# Fitting an antibody Fv to YahA

The antibody covered a surface of YahA made of strands, the loops between them and a neighboring helix, with acidic patches flanking a less polar stretch.

Target sequence: MSKEIAVEILNQLGGNKFITMTGAKNFVWLENGGLIFKLPSNFACNGINLVKIELDPSDTYNVEFFKSRGTSLKSIASYTMIYCDQLQDIFTETTGLYTYL

Starting Fv: VH: QVQLVQSGAEVKKPGASVKVSCKASGYTFIVSNVHWVRQAPGQGLEWMGRIIYRKGTAKYAPRLQDRVTMTRDTSTSTVYMELSSLRSEDTAVYYCAREIIGPFDRDLYWGQGTTVTVSS VL: DVVMTQSPLSLPVTLGQPASISCKSSQSLLDKNGRIYVNWFQQRPGQSPRRLIYEASKRASGVPDRFSGSGSGTDFTLKISRVEAEDVGVYYCMQQSRGLSTFGQGTRLEIK

Co-folded model of the target and the binder:
């Protein structure tokens, strides 16, 4: 169930095309429903290299973008109440990376 | 300074349809939601629905979903609300409100309102 | 559907005194990450509404700090620390959940 939510989030981001376009890697599913993954160094704007997407009981997502370096974790952007069909737009607007051709 | 300019007042007969436009000027914002809210004379606010501007997908209040359609034209920065099968109780001021979704905040801008009068 | 119930419906206030408006939801609006999607709006006579508060307690841009929002679960409050003449109008709470939004019935604030 929690893994299924994470798979659905990845599908809403674009699935394999998302991975190919962004270099997203090291996917982790969250027990309460969500997905964490990393981005390659210097791909995204503002040093973003870690993304966390959580399913909210309100049937929306909370999306947070981080710069992670060693033990340091800095929040670069944090969005609440994001609808599933806004996930790709929020990702591209924040990271500068396109999720499809 | 985002500004929302709505189309002008309309007078309609019962059973007709009305289509209200809401045009944004100033900055173009890709990630935004546009809500439609109406207010009958002397009454409170009623949420009608919202459209995700970029994707054009909408969700409507259950009470209105059979009669309301929201669309958008990204080339003109315009959102439309169409209400069909009009009744006298649809007489109201119709507002658009555009929510700009930022990375730590959300701003909401309102149009000036469009008066729709439904009378026989 | 989630129903938002405001009280009082009419609120006469002496200029310079505090004001408090209550809004109760028919269902809990608590988010497990601590966020609550309740908004407060002000509508001055003859004007479009404007948002004062979003996510229960965050002030919208340009809103004076005399306005504050609080609450969780089913009980939400808008407070004005010192009422000014320009605060006359109708105040609405609104919830957002599962892609739907609903307004309270409104509270008319008047200077007595």
């Amino acid at each position: 169930m929690s893994k299924e939510i994470a798979v659905e989030i990845l599908n809403q981001l674009g699935g394999n095309k998302f991975i190919t376009m962004t270099g997203a890697k090291n996917f982790v599913w969250l027990e309460n429903g969500g997905l964490i993954f990393k981005l390659p160094s210097n791909f995204a704007c503002n040093g973003i290299n870690l993304v966390k997407i959580e399913l909210d009981p309100s049937d929306t997502y909370n999306v947070e973008f981080f710069k992670s370096r060693g033990t340091s974790l800095k929040s670069i952007a944090s969005y609440t109440m994001i609808y599933c069909d806004q996930l790709q737009d929020i990702f591209t607007e924040t990271t500068g990376l396109y999720t499809y051709l | 300074q985002v500004q929302l300019v709505q189309s002008g007042a309309e007078v309609k007969k019962p059973g007709a349809s009305v289509k209200v436009s809401c045009k944004a000027s100033g900055y173009t914002f890709i990630v935004s939601n546009v809500h439609w809210v109406r207010q009958a004379p002397g009454q409170g606010l009623e949420w009608m629905g919202r459209i995700i501007y970029r994707k054009g997908t909408a969700k409507y209040a259950p009470r209105l979903q059979d009669r309301v359609t929201m669309t958008r034209d990204t080339s003109t920065s315009t959102v439309y609300m169409e209400l069909s099968s009009l009744r006298s109780e649809d007489t109201a001021v119709y507002y658009c409100a555009r929510e700009i979704i930022g990375p730590f905040d959300r701003d909401l801008y309102w149009g000036q309102g469009t008066t729709v009068t439904v009378s026989s | 559907d989630v129903v938002m119930t405001q009280s009082p419906l009419s609120l006469p206030v002496t200029l310079g005194q505090p004001a408090s408006i209550s809004c109760k939801s028919s269902q809990s609006l608590l988010d497990k990450n601590g966020r609550i999607y309740v908004n407060w709006f002000q509508q001055r006579p003859g004007q479009s509404p404007r948002r004062l508060i979003y996510e229960a307690s965050k002030r919208a841009s340009g809103v004076p700090d005399r306005f504050s929002g609080s609450g969780s679960g089913t009980d939400f409050t808008l407070k004005i620390s010192r009422v000014e003449a320009e605060d006359v109008g109708v105040y609405y709470c609104m919830q957002q959940s599962r892609g739907l939004s609903t307004f309270g019935q409104g509270t008319r604030l008047e200077i007595k």

All structures and binding effects here were computed, and however plausible, none was measured. Numbering is sequential along each chain.

Initially, the light chain covered target D56–S58 and T80–M81, heavy-chain CDR-H3 lay along target I76–I82, and CDR-H1 and CDR-H2 met target Y83–I90. Each step modified the best design so far, called the reference, and was compared with it.

## Step 1

With heavy-chain K55F and light-chain K32Y and N33R, the Fv was predicted to bind more weakly. Light-chain R33 gained a salt bridge to target E54, light-chain Y32 rested against target N32 and P57, and heavy-chain F55 kept lysine's contact with target D85. These contacts did not explain the decline.

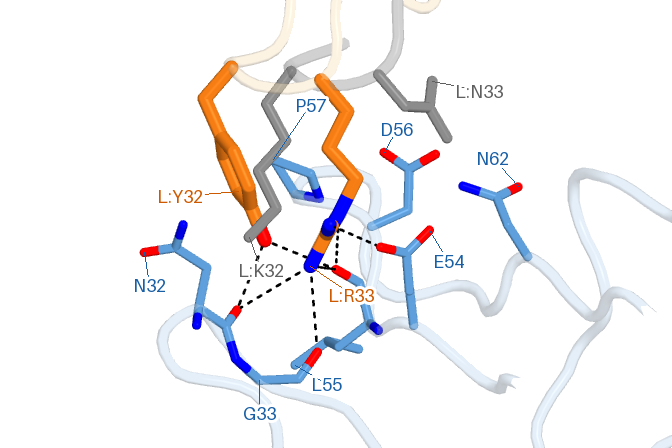
Light-chain N33R and K32Y (old side chains gray, new orange) near target N32, E54 and P57 (blue). Throughout, dashed lines are the polar contacts of just the one model drawn; the text follows the consensus of the predictions, so the two can differ.

## Step 2

Heavy-chain F104Y with light-chain K32S and R98Q was predicted to be neutral. Tyrosine kept the packing along target I76–S78 and added hydrogen bonds, including one to S75, while serine lost lysine's bond to the target N32 backbone. Glutamine preserved the backbone pairing with target S58. Gains and losses may have cancelled.

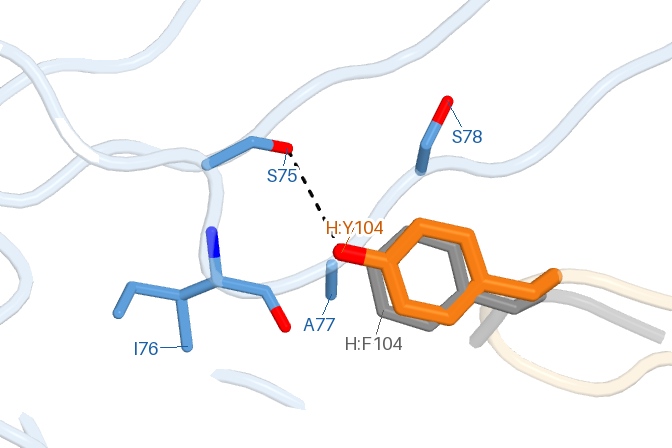
Heavy-chain F104Y beside target S75–S78.

## Step 3

Heavy-chain P103G and F104I plus light-chain D31F were predicted to be strongly deleterious. The Fv could not be placed reliably. Proline and phenylalanine had covered target I76–Y79, so removing both rings may have cost packing and loop rigidity, though the light-chain change could also have contributed.

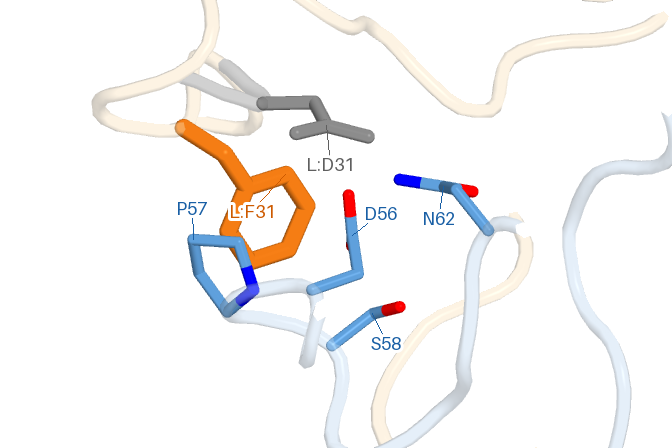
Light-chain D31F with target D56–S58 and N62.

## Step 4

Heavy-chain G102M was predicted to bind more tightly and became the reference. Like glycine, methionine only grazed target S78 and Y79, but the backbone hydrogen bond to S78 shifted from heavy-chain P103 to F104. Replacing a flexible glycine perhaps settled the loop against the target strand.

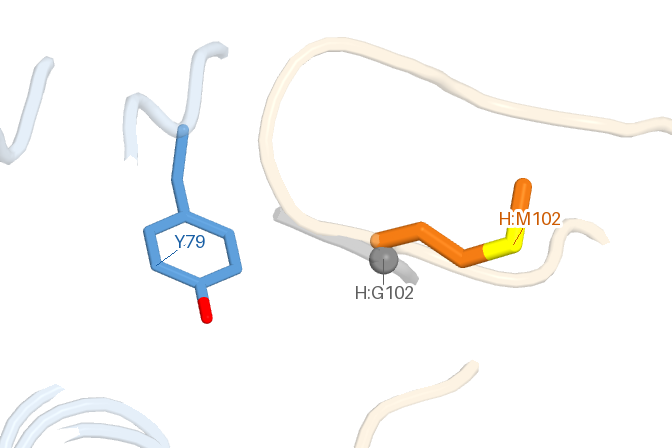
Heavy-chain G102M near target Y79.

## Step 5

A variant carrying heavy-chain S32L, I52K and P103G and light-chain Y37N was predicted to bind far more weakly. No dependable complex emerged. Light-chain Y37 had hydrogen-bonded to target D56 and N62, and heavy-chain I52 had leaned on target Y83 and Q86. Losing these, or again the proline, could have mattered.

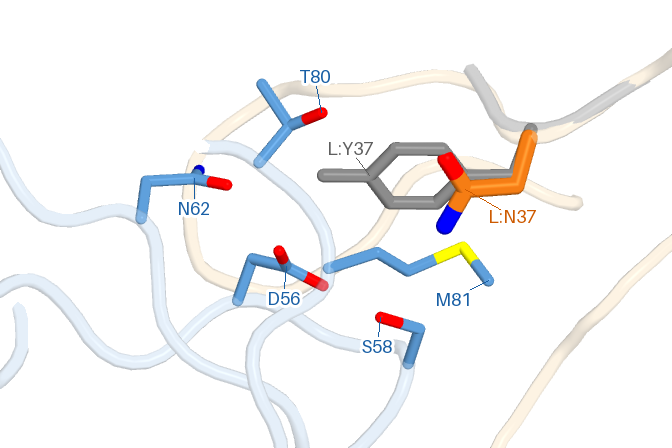
Light-chain Y37N overlaid on the earlier pose, with target D56, N62 and M81.

## Step 6

Light-chain K32R alone was predicted to be neutral. Lysine had brushed target P57, whereas arginine lay against target N32, a contact that apparently added little.

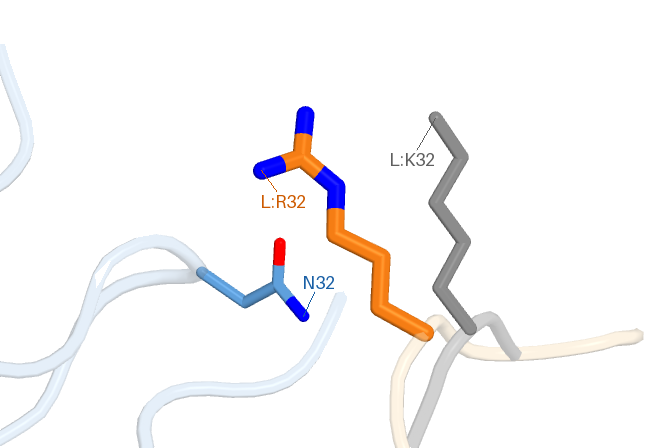
Light-chain K32R beside target N32.

## Step 7

Heavy-chain K55N left predicted binding about unchanged. Packing against target D85 gave way to a hydrogen bond with it, which may have compensated for losing a positive charge beside an acid.

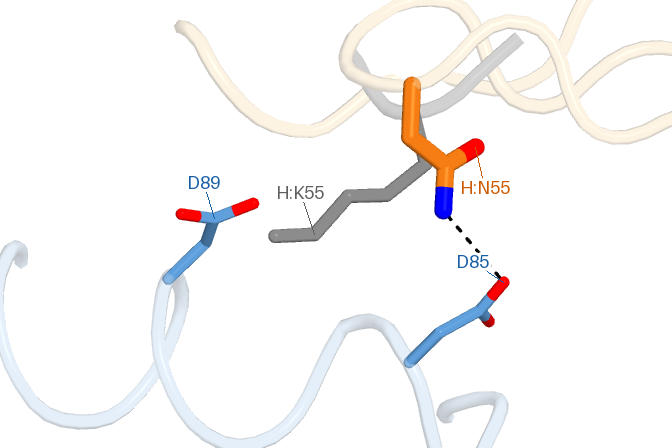
Heavy-chain K55N with target D85 and D89.

## Step 8

Together, heavy-chain K55I and R106G and light-chain D31T and N33P were predicted to be highly deleterious. The binding orientation became uncertain. Glycine could not reproduce arginine's hydrogen bond to the target T80 backbone, and proline may have distorted CDR-L1, but neither effect was isolated.

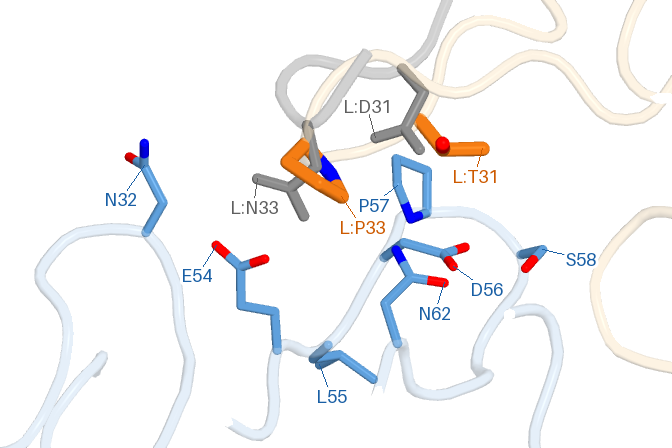
Light-chain N33P and D31T overlaid on the earlier pose, near target E54–S58.

## Step 9

Heavy-chain R50Y with light-chain L30G, R35T and Y37H was predicted to bind about as tightly as the reference. The new tyrosine kept contact with target Y83. Histidine hydrogen-bonded to target D56 and S58 and still touched M81, while threonine bonded to target D56 and N62. The pair seemingly shared the former work of light-chain Y37.

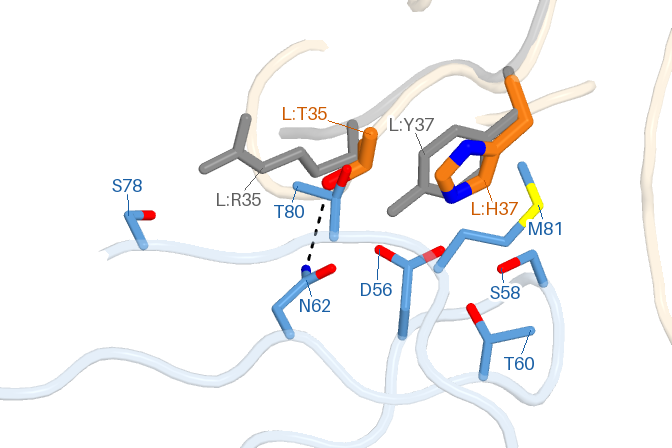
Light-chain Y37H and R35T with target D56, S58, N62 and M81.

## Step 10

Light-chain K32R, S97N and R98K were predicted to be beneficial, and all were carried forward. Light-chain K98 retained the backbone pairing with target S58 and the salt bridge to D59, adding packing on S58 and a hydrogen bond to the P57 backbone. The other two made only glancing contacts, so lysine was a plausible but unproven source of the gain.

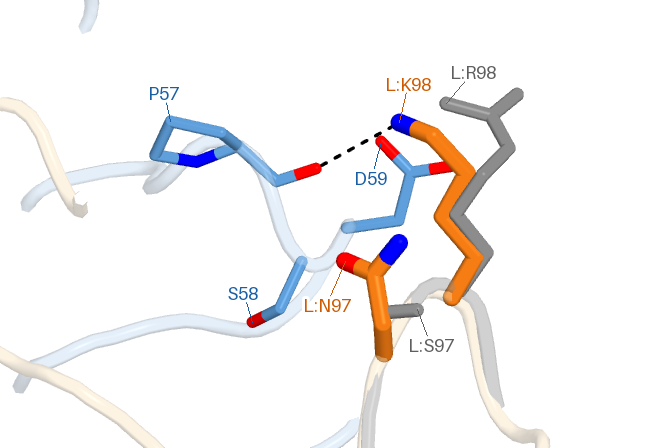
Light-chain R98K and S97N beside target P57–D59.

## Step 11

For light-chain R35H, the prediction was neutral. Histidine stayed against target T80 but left N62, and light-chain Y37 lost its hydrogen bond to target D56, suggesting some tolerance in this polar network.

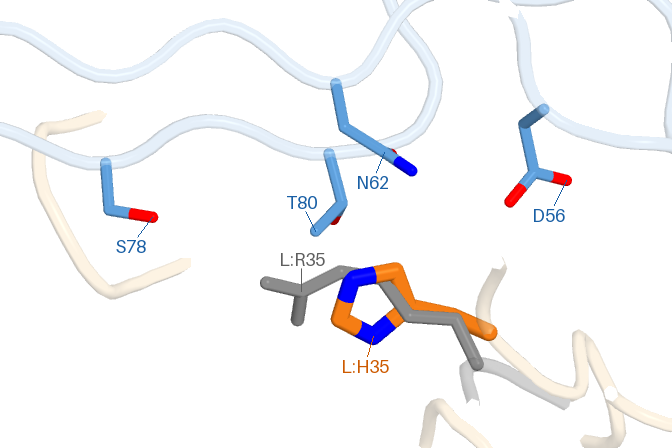
Light-chain R35H with target D56, N62 and T80.

## Step 12

Heavy-chain M102G and D107L, combined with light-chain R32K and K98R, were predicted to weaken binding. The restored arginine only skimmed target P57 and S58, losing lysine's hydrogen bonds and D59 salt bridge. Heavy-chain 107 had no stable target contact either way. Undoing step 4 probably contributed too.

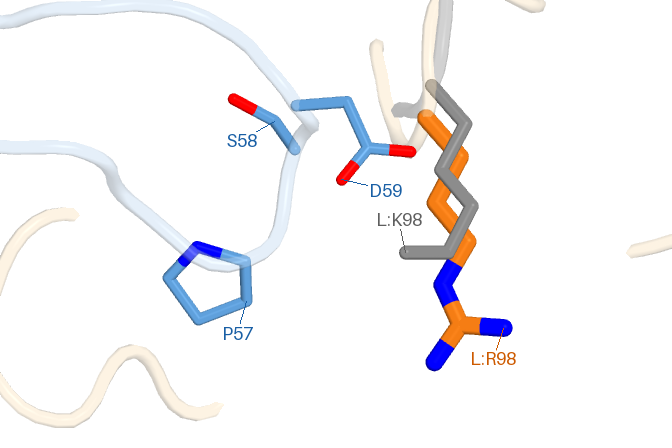
Light-chain K98R beside target P57–D59.

## Step 13

The Fv with light-chain D31S, R35K, N97S and K98R was predicted to bind more weakly. Light-chain R98 kept only the backbone pairing with target S58, and light-chain K35 lost contact with target N62. Serine removed a negative charge near target D56, but any relief was apparently outweighed.

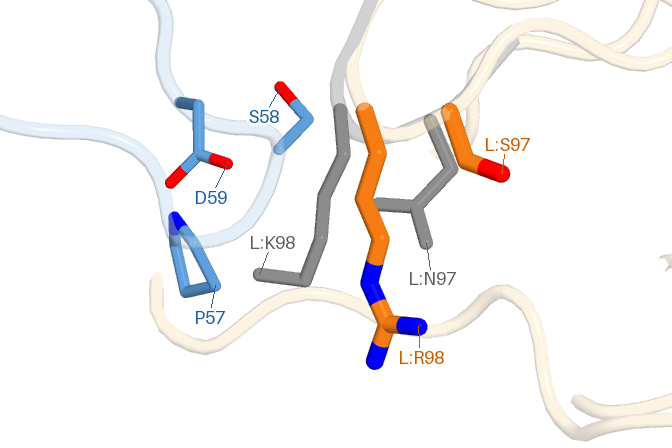
Light-chain K98R and N97S with target P57–D59.

## Step 14

Much weaker binding was predicted for heavy-chain V31L with light-chain R35Q, Y37M and K98Q. Methionine kept contact with target M81 but lost tyrosine's hydrogen bonds to D56 and N62, while light-chain Q98 lacked the salt bridge to target D59. Leucine reached target E93 and light-chain Q35 bonded to target N62, evidently without compensating. Comparison with step 9 suggested that light-chain 37 suited a ring able to hydrogen-bond.

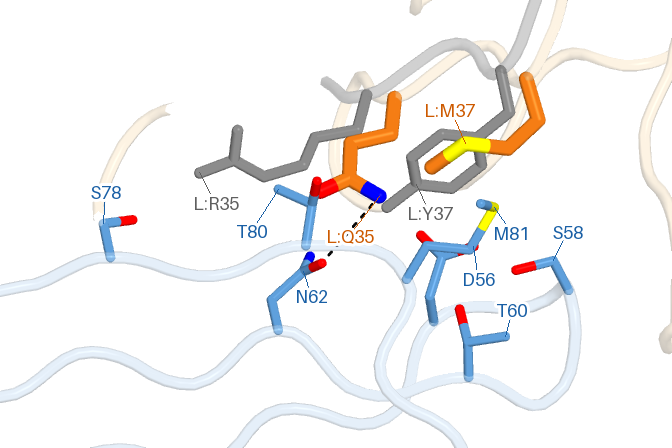
Light-chain Y37M and R35Q with target D56, N62 and M81.

## Step 15

On its own, light-chain K98Q was predicted to be deleterious. Glutamine preserved the backbone pairing with target S58 and touched D59, but lost the salt bridge and the bond to the P57 backbone. Lysine's charged tip seemed to suit this loop, and since arginine variants also fared worse, shape probably mattered alongside charge.

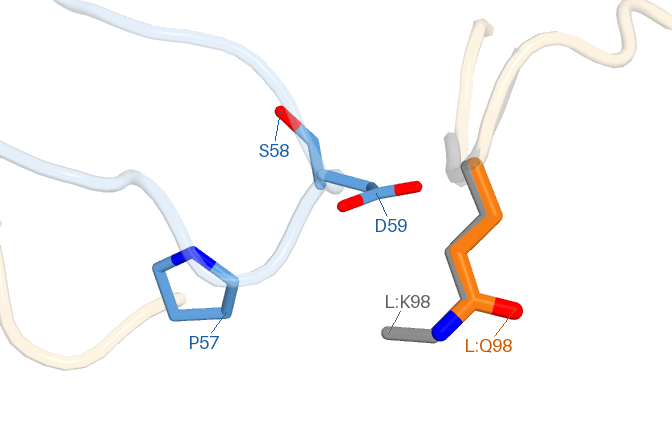
Light-chain K98Q beside target P57–D59.

## Step 16

Heavy-chain D107I with light-chain D31N, A56L and Q96E was predicted to bind more tightly, giving a new reference. Asparagine removed a negative charge beside target D56 and hydrogen-bonded to S58. Light-chain R32 gained bonds to the target N32 and G33 backbones, although light-chain K98 lost its links to target P57 and D59. Glutamate kept glutamine's contact with target M81, and neither new hydrophobic residue steadily touched YahA. Reduced repulsion was a likely explanation, though D31N was never tested alone.

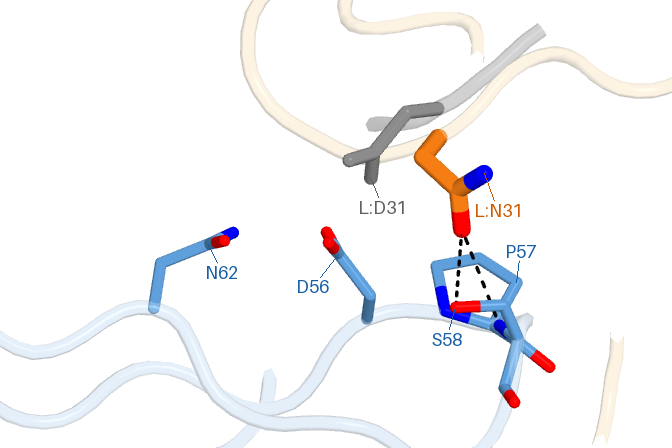
Light-chain D31N with target D56–S58 and N62.

## Step 17

Heavy-chain R54G was predicted to be neutral. The salt bridge to target D89 disappeared, while heavy-chain R106 gained contact with target M81. The bridge may have been worth little, as is common when water competes for surface charges.

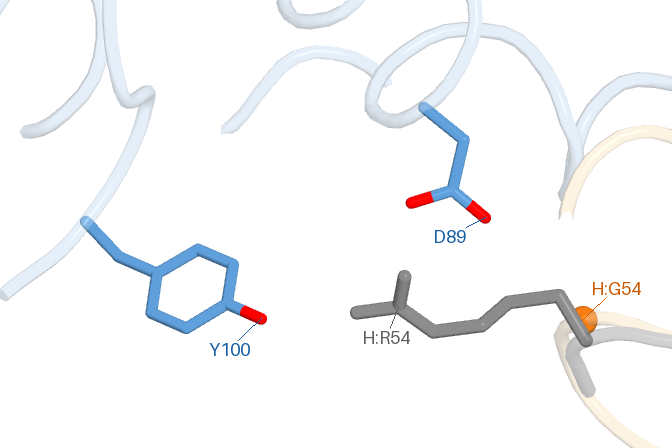
Heavy-chain R54G with target D89 and Y100.

## Step 18

Heavy-chain R54K and T57E plus light-chain N31D were predicted to be strongly deleterious. Lysine maintained the salt bridge to target D89, but glutamate replaced a hydrogen bond to target D85 with a like charge. Aspartate again faced target D56 and lacked the bonds to S58, while light-chain R32 lost its salt bridge to target E54. Repulsion at both acidic patches was the simplest reading.

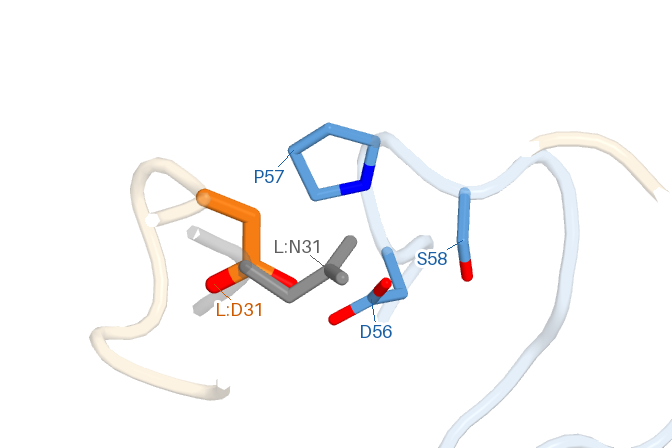
Light-chain N31D beside target D56–S58.

## What YahA wants from a binder

The best design came from step 16 and was predicted to bind far more tightly than the start. It carried heavy-chain G102M and D107I and light-chain D31N, K32R, A56L, Q96E, S97N and R98K.

Final Fv: VH: QVQLVQSGAEVKKPGASVKVSCKASGYTFIVSNVHWVRQAPGQGLEWMGRIIYRKGTAKYAPRLQDRVTMTRDTSTSTVYMELSSLRSEDTAVYYCAREIIMPFDRILYWGQGTTVTVSS VL: DVVMTQSPLSLPVTLGQPASISCKSSQSLLNRNGRIYVNWFQQRPGQSPRRLIYELSKRASGVPDRFSGSGSGTDFTLKISRVEAEDVGVYYCMQENKGLSTFGQGTRLEIK

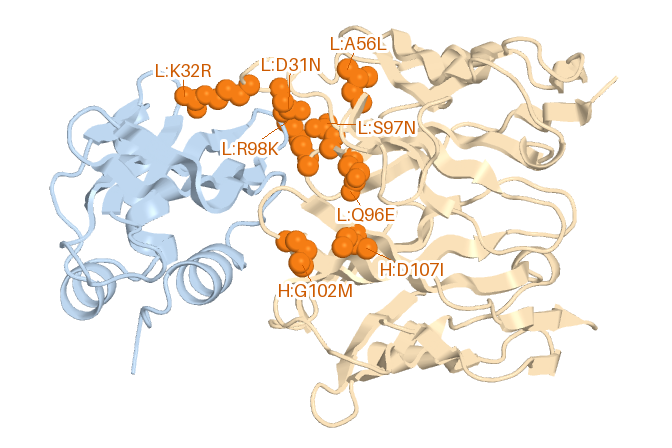
The final complex, with YahA pale blue, the Fv pale orange and substituted side chains as orange spheres.

Around target E54–N62, the predictions favored hydrogen-bond donors on the light chain: neutral asparagine at 31, a polar aromatic ring at 37 and lysine at 98. Light-chain R32 also bonded extensively in the final model, though introducing it alone was neutral.

Along target S75–I82, they favored keeping nonpolar heavy-chain I101, P103 and F104 and hydrogen-bonding R106, with methionine at 102, the only gain traced to a single substitution. Toward the helix, heavy-chain V31 and I52 supplied packing and heavy-chain N33 and T57 supplied hydrogen bonds, while the charges at heavy-chain 54 and 55 were individually dispensable.

The predictions disfavored acids facing target D56 or D85, glycine at heavy-chain 103 or 106, and loss of the ring at light-chain 37, although each of these warnings came from combined substitutions.